# Fitting a helical minibinder to a DUF1905 protein

How can a small helical protein cover an oily surface while satisfying the charges around it? This site on a DUF1905 domain-containing protein from Candidatus Saccharibacteria offers aromatic and aliphatic side chains on strands, bordered by arginines and loops with exposed backbone. All structures and binding changes here are computed by a model, not measured.

Target sequence: MAKPYTFTAEVCLFPQAGGWYYVAAPQEFTDELKPLAVRGLVAVEATVGGSSWQTSLLPMGDGSQFLALPAKVRQKEQITIGDVIEVSFVVR

Starting binder: DEEEDFEDFLRVIEFLVEDVMRNGSPAQKALAVRLGANMVRAFLRGRSVEGAIKKFPEEAAKQ

Predicted structure:
Amino acid sequence: MAKPYTFTAEVCLFPQAGGWYYVAAPQEFTDELKPLAVRGLVAVEATVGGSSWQTSLLPMGDGSQFLALPAKVRQKEQITIGDVIEVSFVVR
Amino acid sequence: DEEEDFEDFLRVIEFLVEDVMRNGSPAQKALAVRLGANMVRAFLRGRSVEGAIKKFPEEAAKQ
Repeated sequence: MAKPYTFTAEVCLFPQAGGWYYVAAPQEFTDELKPLAVRGLVAVEATVGGSSWQTSLLPMGDGSQFLALPAKVRQKEQITIGDVIEVSFVVR
Repeated sequence: DEEEDFEDFLRVIEFLVEDVMRNGSPAQKALAVRLGANMVRAFLRGRSVEGAIKKFPEEAAKQ
């Protein structure tokens, strides 16, 4: 069974006006996640509230990763910029 | 397998650009297309997409 990761983070917009909504994964996960990356992507199944979906964590440039929040998930879970949310994921 | 990796990759790009391609200005859309192209180029060359992502804030600031 794959190890679940859980964290809380503030929802950000990157870059301002015309980017994407995301949460930054804690840097504490970096050592475990970096070896699992393929072309910088760590394939995961992410869960936020009642939504689960397959996606990948992306590199932030400082050695850590981020998770983009699709519009469908944000709409269902009523997530907006500045919210603090709990995220869990399993590496697949 | 390589097809699954590429399909996962394309879906991630779709998530990244969906809002801007629906609602963005022409300049914002052009930046999103450029980001996607750079990510695809890196992926096909077997390289991390990190470089393309790191450059995006600088490209957006030129707008």

Each round alters the running best, and its substitutions carry forward only if the variant ranks higher. Residues belong to the binder unless marked as the target's.

## Helix 1 and the aromatic patches

Round 1. Phe15, in helix 1, rests against target Trp53, Thr55 and Pro70. What does Phe15→Glu do?

Prediction: The variant ranks lower. Of those partners, glutamate keeps only Pro70, suggesting that a carboxylate is a poor replacement for a ring on this largely nonpolar patch.

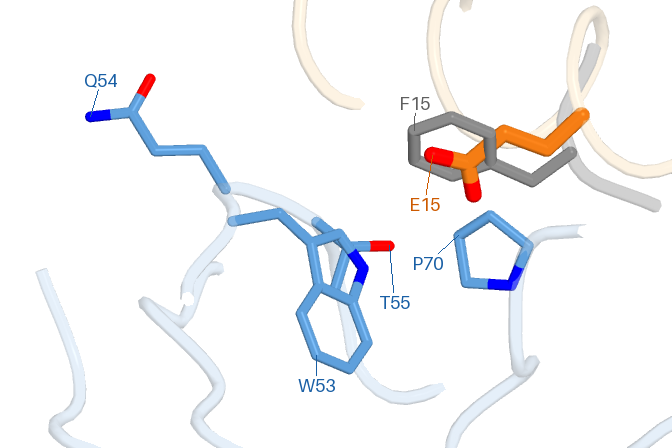
Phe15→Glu beside target Trp53, Thr55 and Pro70, with the old side chain gray, the new one orange and target residues blue. Here and below, any dashes link polar atoms that lie close in one sampled model; the text counts only contacts that most of the models share.

Round 2. In helix 1, Val12 touches target Leu41, Ser56 and Leu58, and Val20 touches target Gly18. In helix 3, Phe56 meets target Pro15 and Trp20. How do Val12→Ala, Val20→Ala and Phe56→Tyr fare together?

Prediction: Binding is more likely, by the model, and this becomes the running best. Ala12 keeps only target Leu58, Ala20 keeps target Gly18, and Tyr56 adds a hydrogen bond to that glycine's backbone. No single substitution can claim the credit.

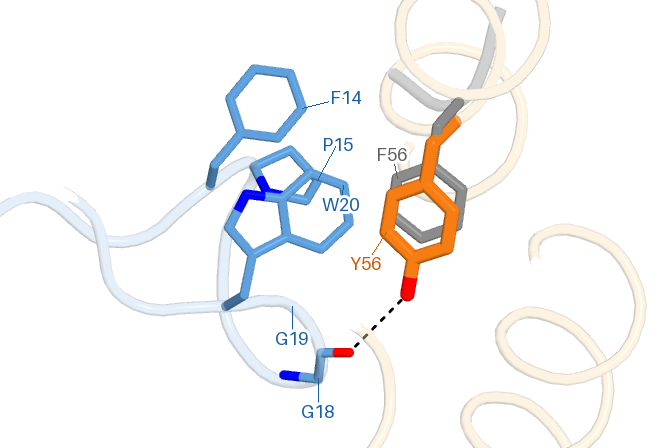
Phe56→Tyr with target Pro15, Gly18 and Trp20.

## Around the target's loops

Round 3. Glu2, in helix 1, forms a salt bridge with target Arg39, while Tyr56 contacts target Pro15, Gly18 and Trp20. What follows from Glu2→Asp with Tyr56→His?

Prediction: The design ranks far lower, and the model cannot place it reliably. Both side chains shorten and may miss their partners, but their effects cannot be separated.

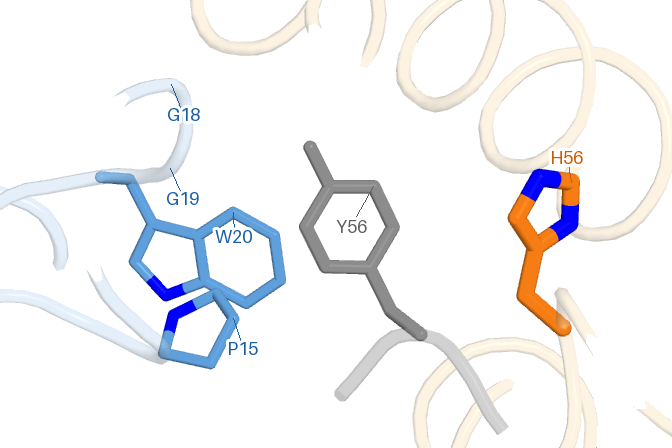
Tyr56→His, overlaid on the earlier pose, near target Pro15, Gly18 and Trp20.

Round 4. Ser48, in a binder loop, grazes target Arg39, Gly40 and Pro59. Does Ser48→Asp suit this spot?

Prediction: By the model, binding is far less likely, and no dependable arrangement emerges. Despite the nearby arginine, aspartate may crowd the loop or change its shape.

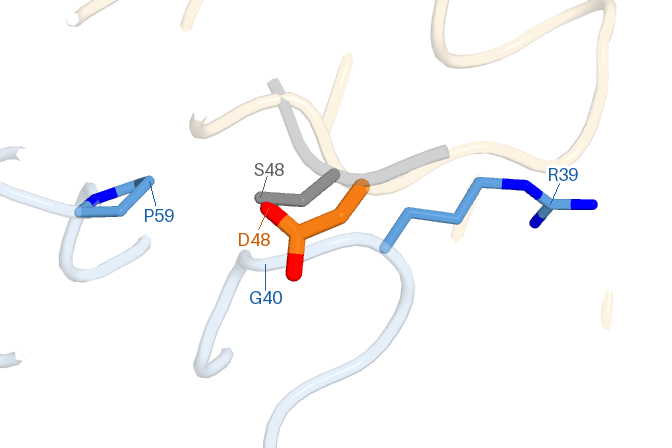
Ser48→Asp near target Arg39, Gly40 and Pro59.

## Across the hydrophobic face

Round 5. Phe15 still covers target Trp53, Thr55 and Pro70. How does Phe15→Glu fare alongside round 2's substitutions?

Prediction: It ranks far lower. Glu15 hydrogen-bonds to the backbone of target Ala71 but leaves target Trp53 and Thr55, apparently a poor trade.

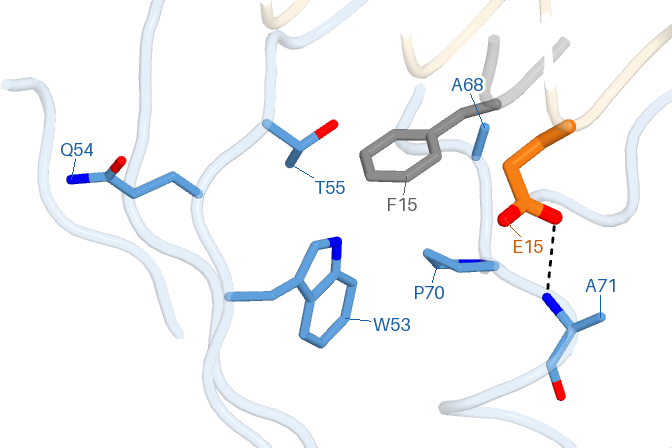
Phe15→Glu among target Trp53, Thr55, Pro70 and Ala71.

Round 6. Along helix 1, Glu2 pairs with target Arg39, Leu16 nestles against target Trp20, Leu58 and Phe66, and Arg22 brushes target Ala71. What about Glu2→Thr, Leu16→Gly and Arg22→Lys?

Prediction: The trio ranks lower. Thr2 and Lys22 find no lasting partner, and Gly16 makes only a backbone hydrogen bond with target Trp20. Losing leucine's packing is a plausible cause, though the salt bridge disappears too.

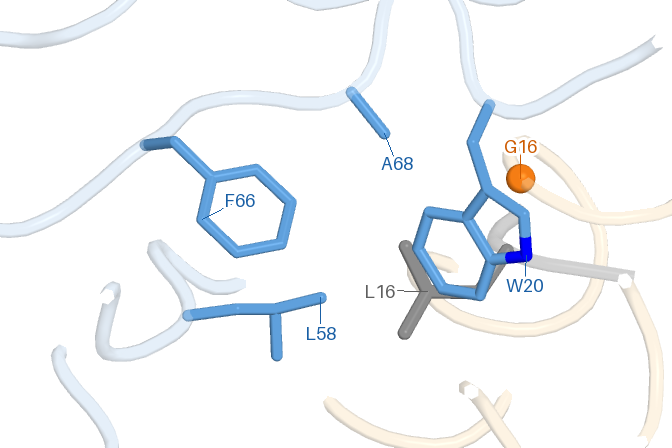
Leu16→Gly facing target Trp20, Leu58 and Phe66.

Round 7. Arg11, in helix 1, touches target Gln54 near the like charge of target Arg92. Tyr56 meets target Pro15, Gly18 and Trp20. What do Arg11→Leu and Tyr56→Ile bring?

Prediction: The model finds binding far less likely. Leu11 keeps target Gln54, while Ile56 touches target Phe14, Gln16 and Trp20 without tyrosine's hydrogen bond. Losing the flat ring may outweigh any relief from charge repulsion.

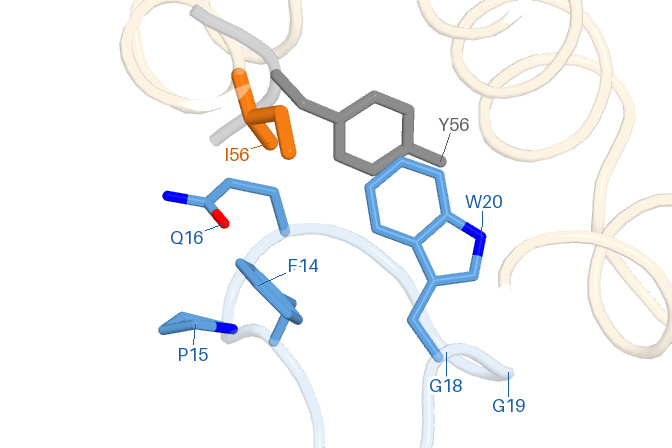
Tyr56→Ile beside target Phe14, Gln16 and Trp20.

Round 8. Phe9, in helix 1, only skims target Leu41. What happens with Phe9→Leu?

Prediction: This ranks higher and becomes the running best. Leu9 settles against target Leu41, Ile53 regains target Leu58, and Gln28 hydrogen-bonds to the backbone of target Gln16. The smaller side chain may let the helices seat better.

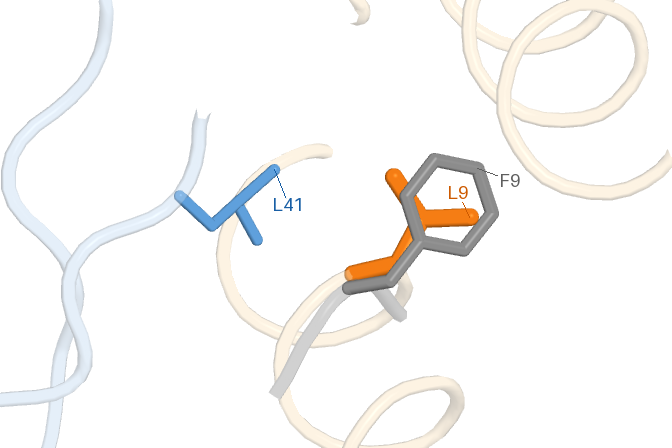
Phe9→Leu next to target Leu41.

Round 9. Tyr56 now lies against target Ala17 and Trp20. What does Tyr56→His do alone?

Prediction: The ranking is about the same, so tyrosine stays. His56 keeps target Trp20 and hydrogen-bonds to the backbone of target Ala17. A smaller ring seems adequate, so round 3's result may reflect Asp2 or the different surrounding sequence.

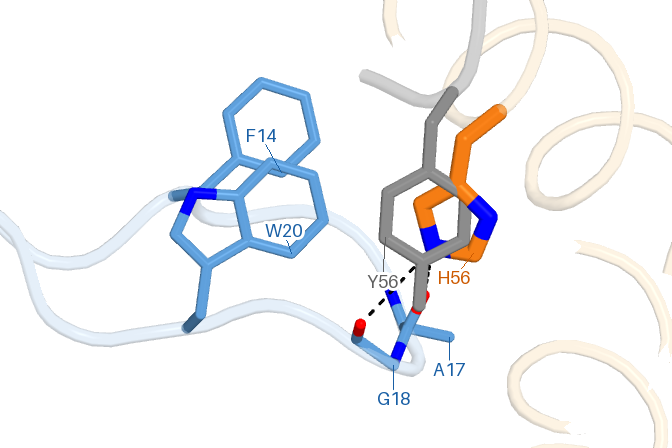
Tyr56→His with target Ala17 and Trp20.

## Where the rim meets the center

Round 10. Asp8, in helix 1, forms a salt bridge with target Arg92. Leu16 contacts target Trp20, Leu58 and Phe66, and Pro57, in helix 3, meets target Phe14 and Trp20. How do Asp8→Asn, Leu16→Lys and Pro57→Lys fare?

Prediction: Together they rank lower. Asn8 trades the salt bridge for a hydrogen bond. Lys16 and Lys57 bond to the target backbone at Gly19 and Met60, respectively, but Lys16 loses target Leu58 and Phe66. Putting charge on this oily surface is probably costly.

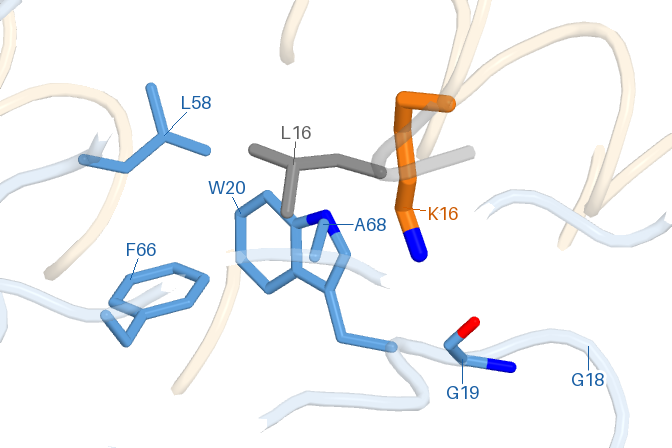
Leu16→Lys among target Gly19, Trp20, Leu58 and Phe66.

Round 11. Asp8 remains paired with target Arg92. What comes of Asp8→Phe?

Prediction: Binding is less likely, by the model. Phe8 touches target Ala43, Gln54, Thr55 and Arg92, and Glu4 picks up a salt bridge to that arginine. The broader contact apparently cannot replace a well-placed acid.

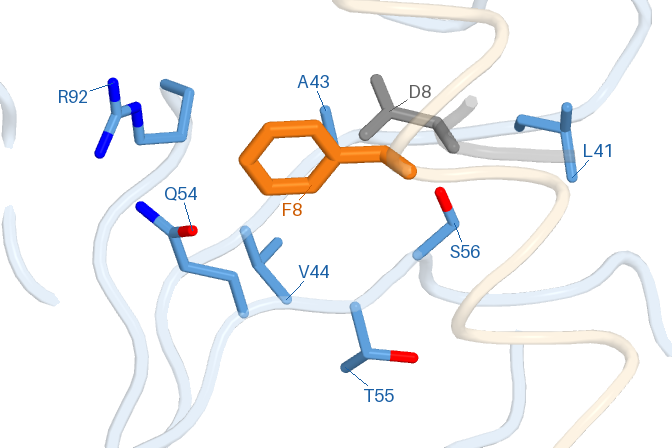
Asp8→Phe near target Ala43, Gln54, Thr55 and Arg92.

Round 12. Tyr56 touches target Ala17 and Trp20, and Pro57 touches target Phe14 and Trp20. Where do Tyr56→Phe and Pro57→Met lead?

Prediction: The pair ranks higher and joins the running best. Phe56 stays on target Trp20, while Met57 keeps proline's partners and adds target Met60. Methionine's reach and better fit to a helix may help, though neither substitution is tested alone.

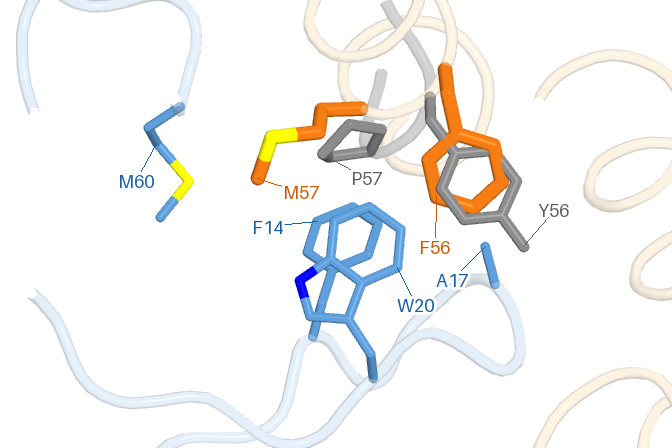
Tyr56→Phe and Pro57→Met with target Phe14, Trp20 and Met60.

## The loop beside target Arg39

Round 13. Gly46, between helices 2 and 3, makes glancing contact with target Arg39. What is the effect of Gly46→Trp?

Prediction: It ranks far lower, with no trustworthy placement on the target. The turn may need glycine's unusual backbone angles, or lack room for a bulky ring.

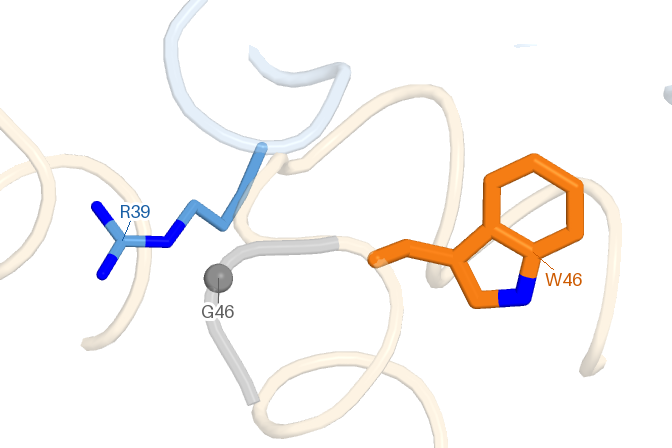
Gly46→Trp, overlaid on the earlier pose, beside target Arg39.

## Along helix 1

Round 14. Leu9 now only brushes target Leu41, and Ala12 sits on target Leu58. What do Leu9→Gly and Ala12→Leu do?

Prediction: This variant is far less likely to bind, by the model. Both positions keep those contacts, but Phe15 loses target Trp53 and Thr55. Leu12 may wedge the helix away, and Gly9 may destabilize it.

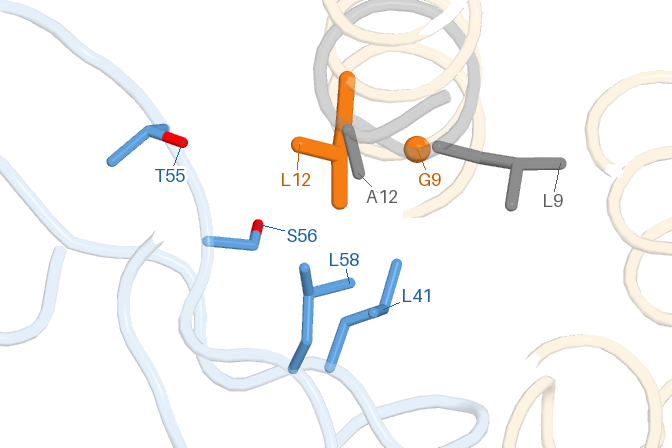
Leu9→Gly and Ala12→Leu facing target Leu41, Ser56 and Leu58.

Round 15. Asp19 forms a salt bridge with target Arg74. How does Asp19→Met compare?

Prediction: The ranking falls sharply. Met19 lies against target Gly18 and Gly19, which probably does little to repay the lost charge pair.

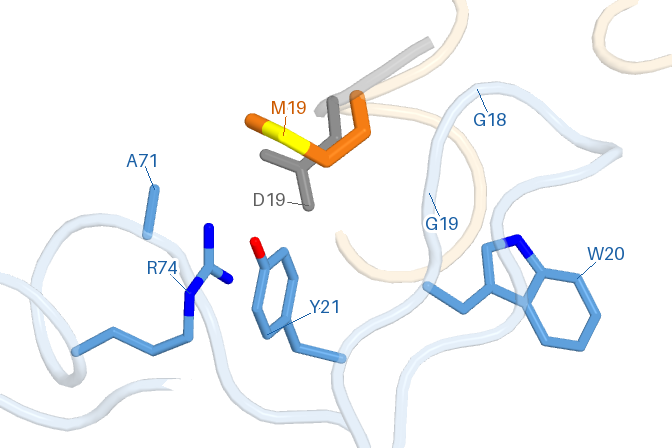
Asp19→Met near target Gly18, Gly19 and Arg74.

Round 16. Phe15 spans target Trp53, Thr55 and Pro70. With Leu9, Phe56 and Met57 in place, what does Phe15→Glu do?

Prediction: It ranks lower. Glu15 keeps target Pro70 and bonds to the backbone of target Ala71, but the lost aromatic packing again seems to matter more.

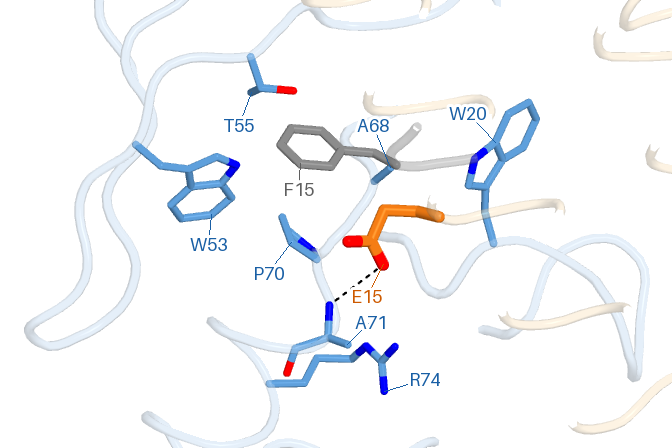
Phe15→Glu beside target Trp53, Thr55, Pro70 and Ala71.

## The whole interface

The overall best comes from round 12 and ranks far higher than the start, with a confidently predicted interface. It carries Phe9→Leu, Val12→Ala, Val20→Ala and Pro57→Met, and position 56 is back to phenylalanine.

Final binder: DEEEDFEDLLRAIEFLVEDAMRNGSPAQKALAVRLGANMVRAFLRGRSVEGAIKKFMEEAAKQ

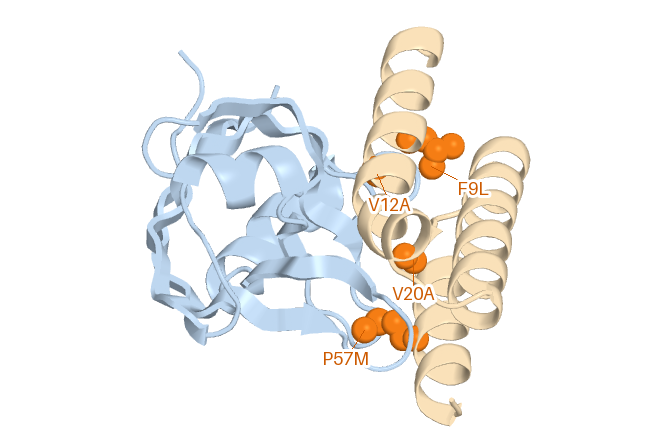
The final complex, with the target pale blue, the binder pale orange and side chains that differ from the start as orange spheres.

The predictions favor a nonpolar center flanked by acids. Single substitutions give the clearest support: Phe15 against target Trp53, Thr55 and Pro70, Asp19 opposite target Arg74, Asp8 opposite target Arg92, and leucine over phenylalanine at position 9.

More tentatively, they favor Leu16 against target Trp20, Leu58 and Phe66, an aromatic ring at 56 beside target Trp20, methionine at 57 reaching target Phe14 and Met60, and small side chains at 12 and 20.

They disfavor charge on the oily patches, trading either aspartate's salt bridge for nonpolar contact, and putting tryptophan at 46 or aspartate at 48 in the binder's loop.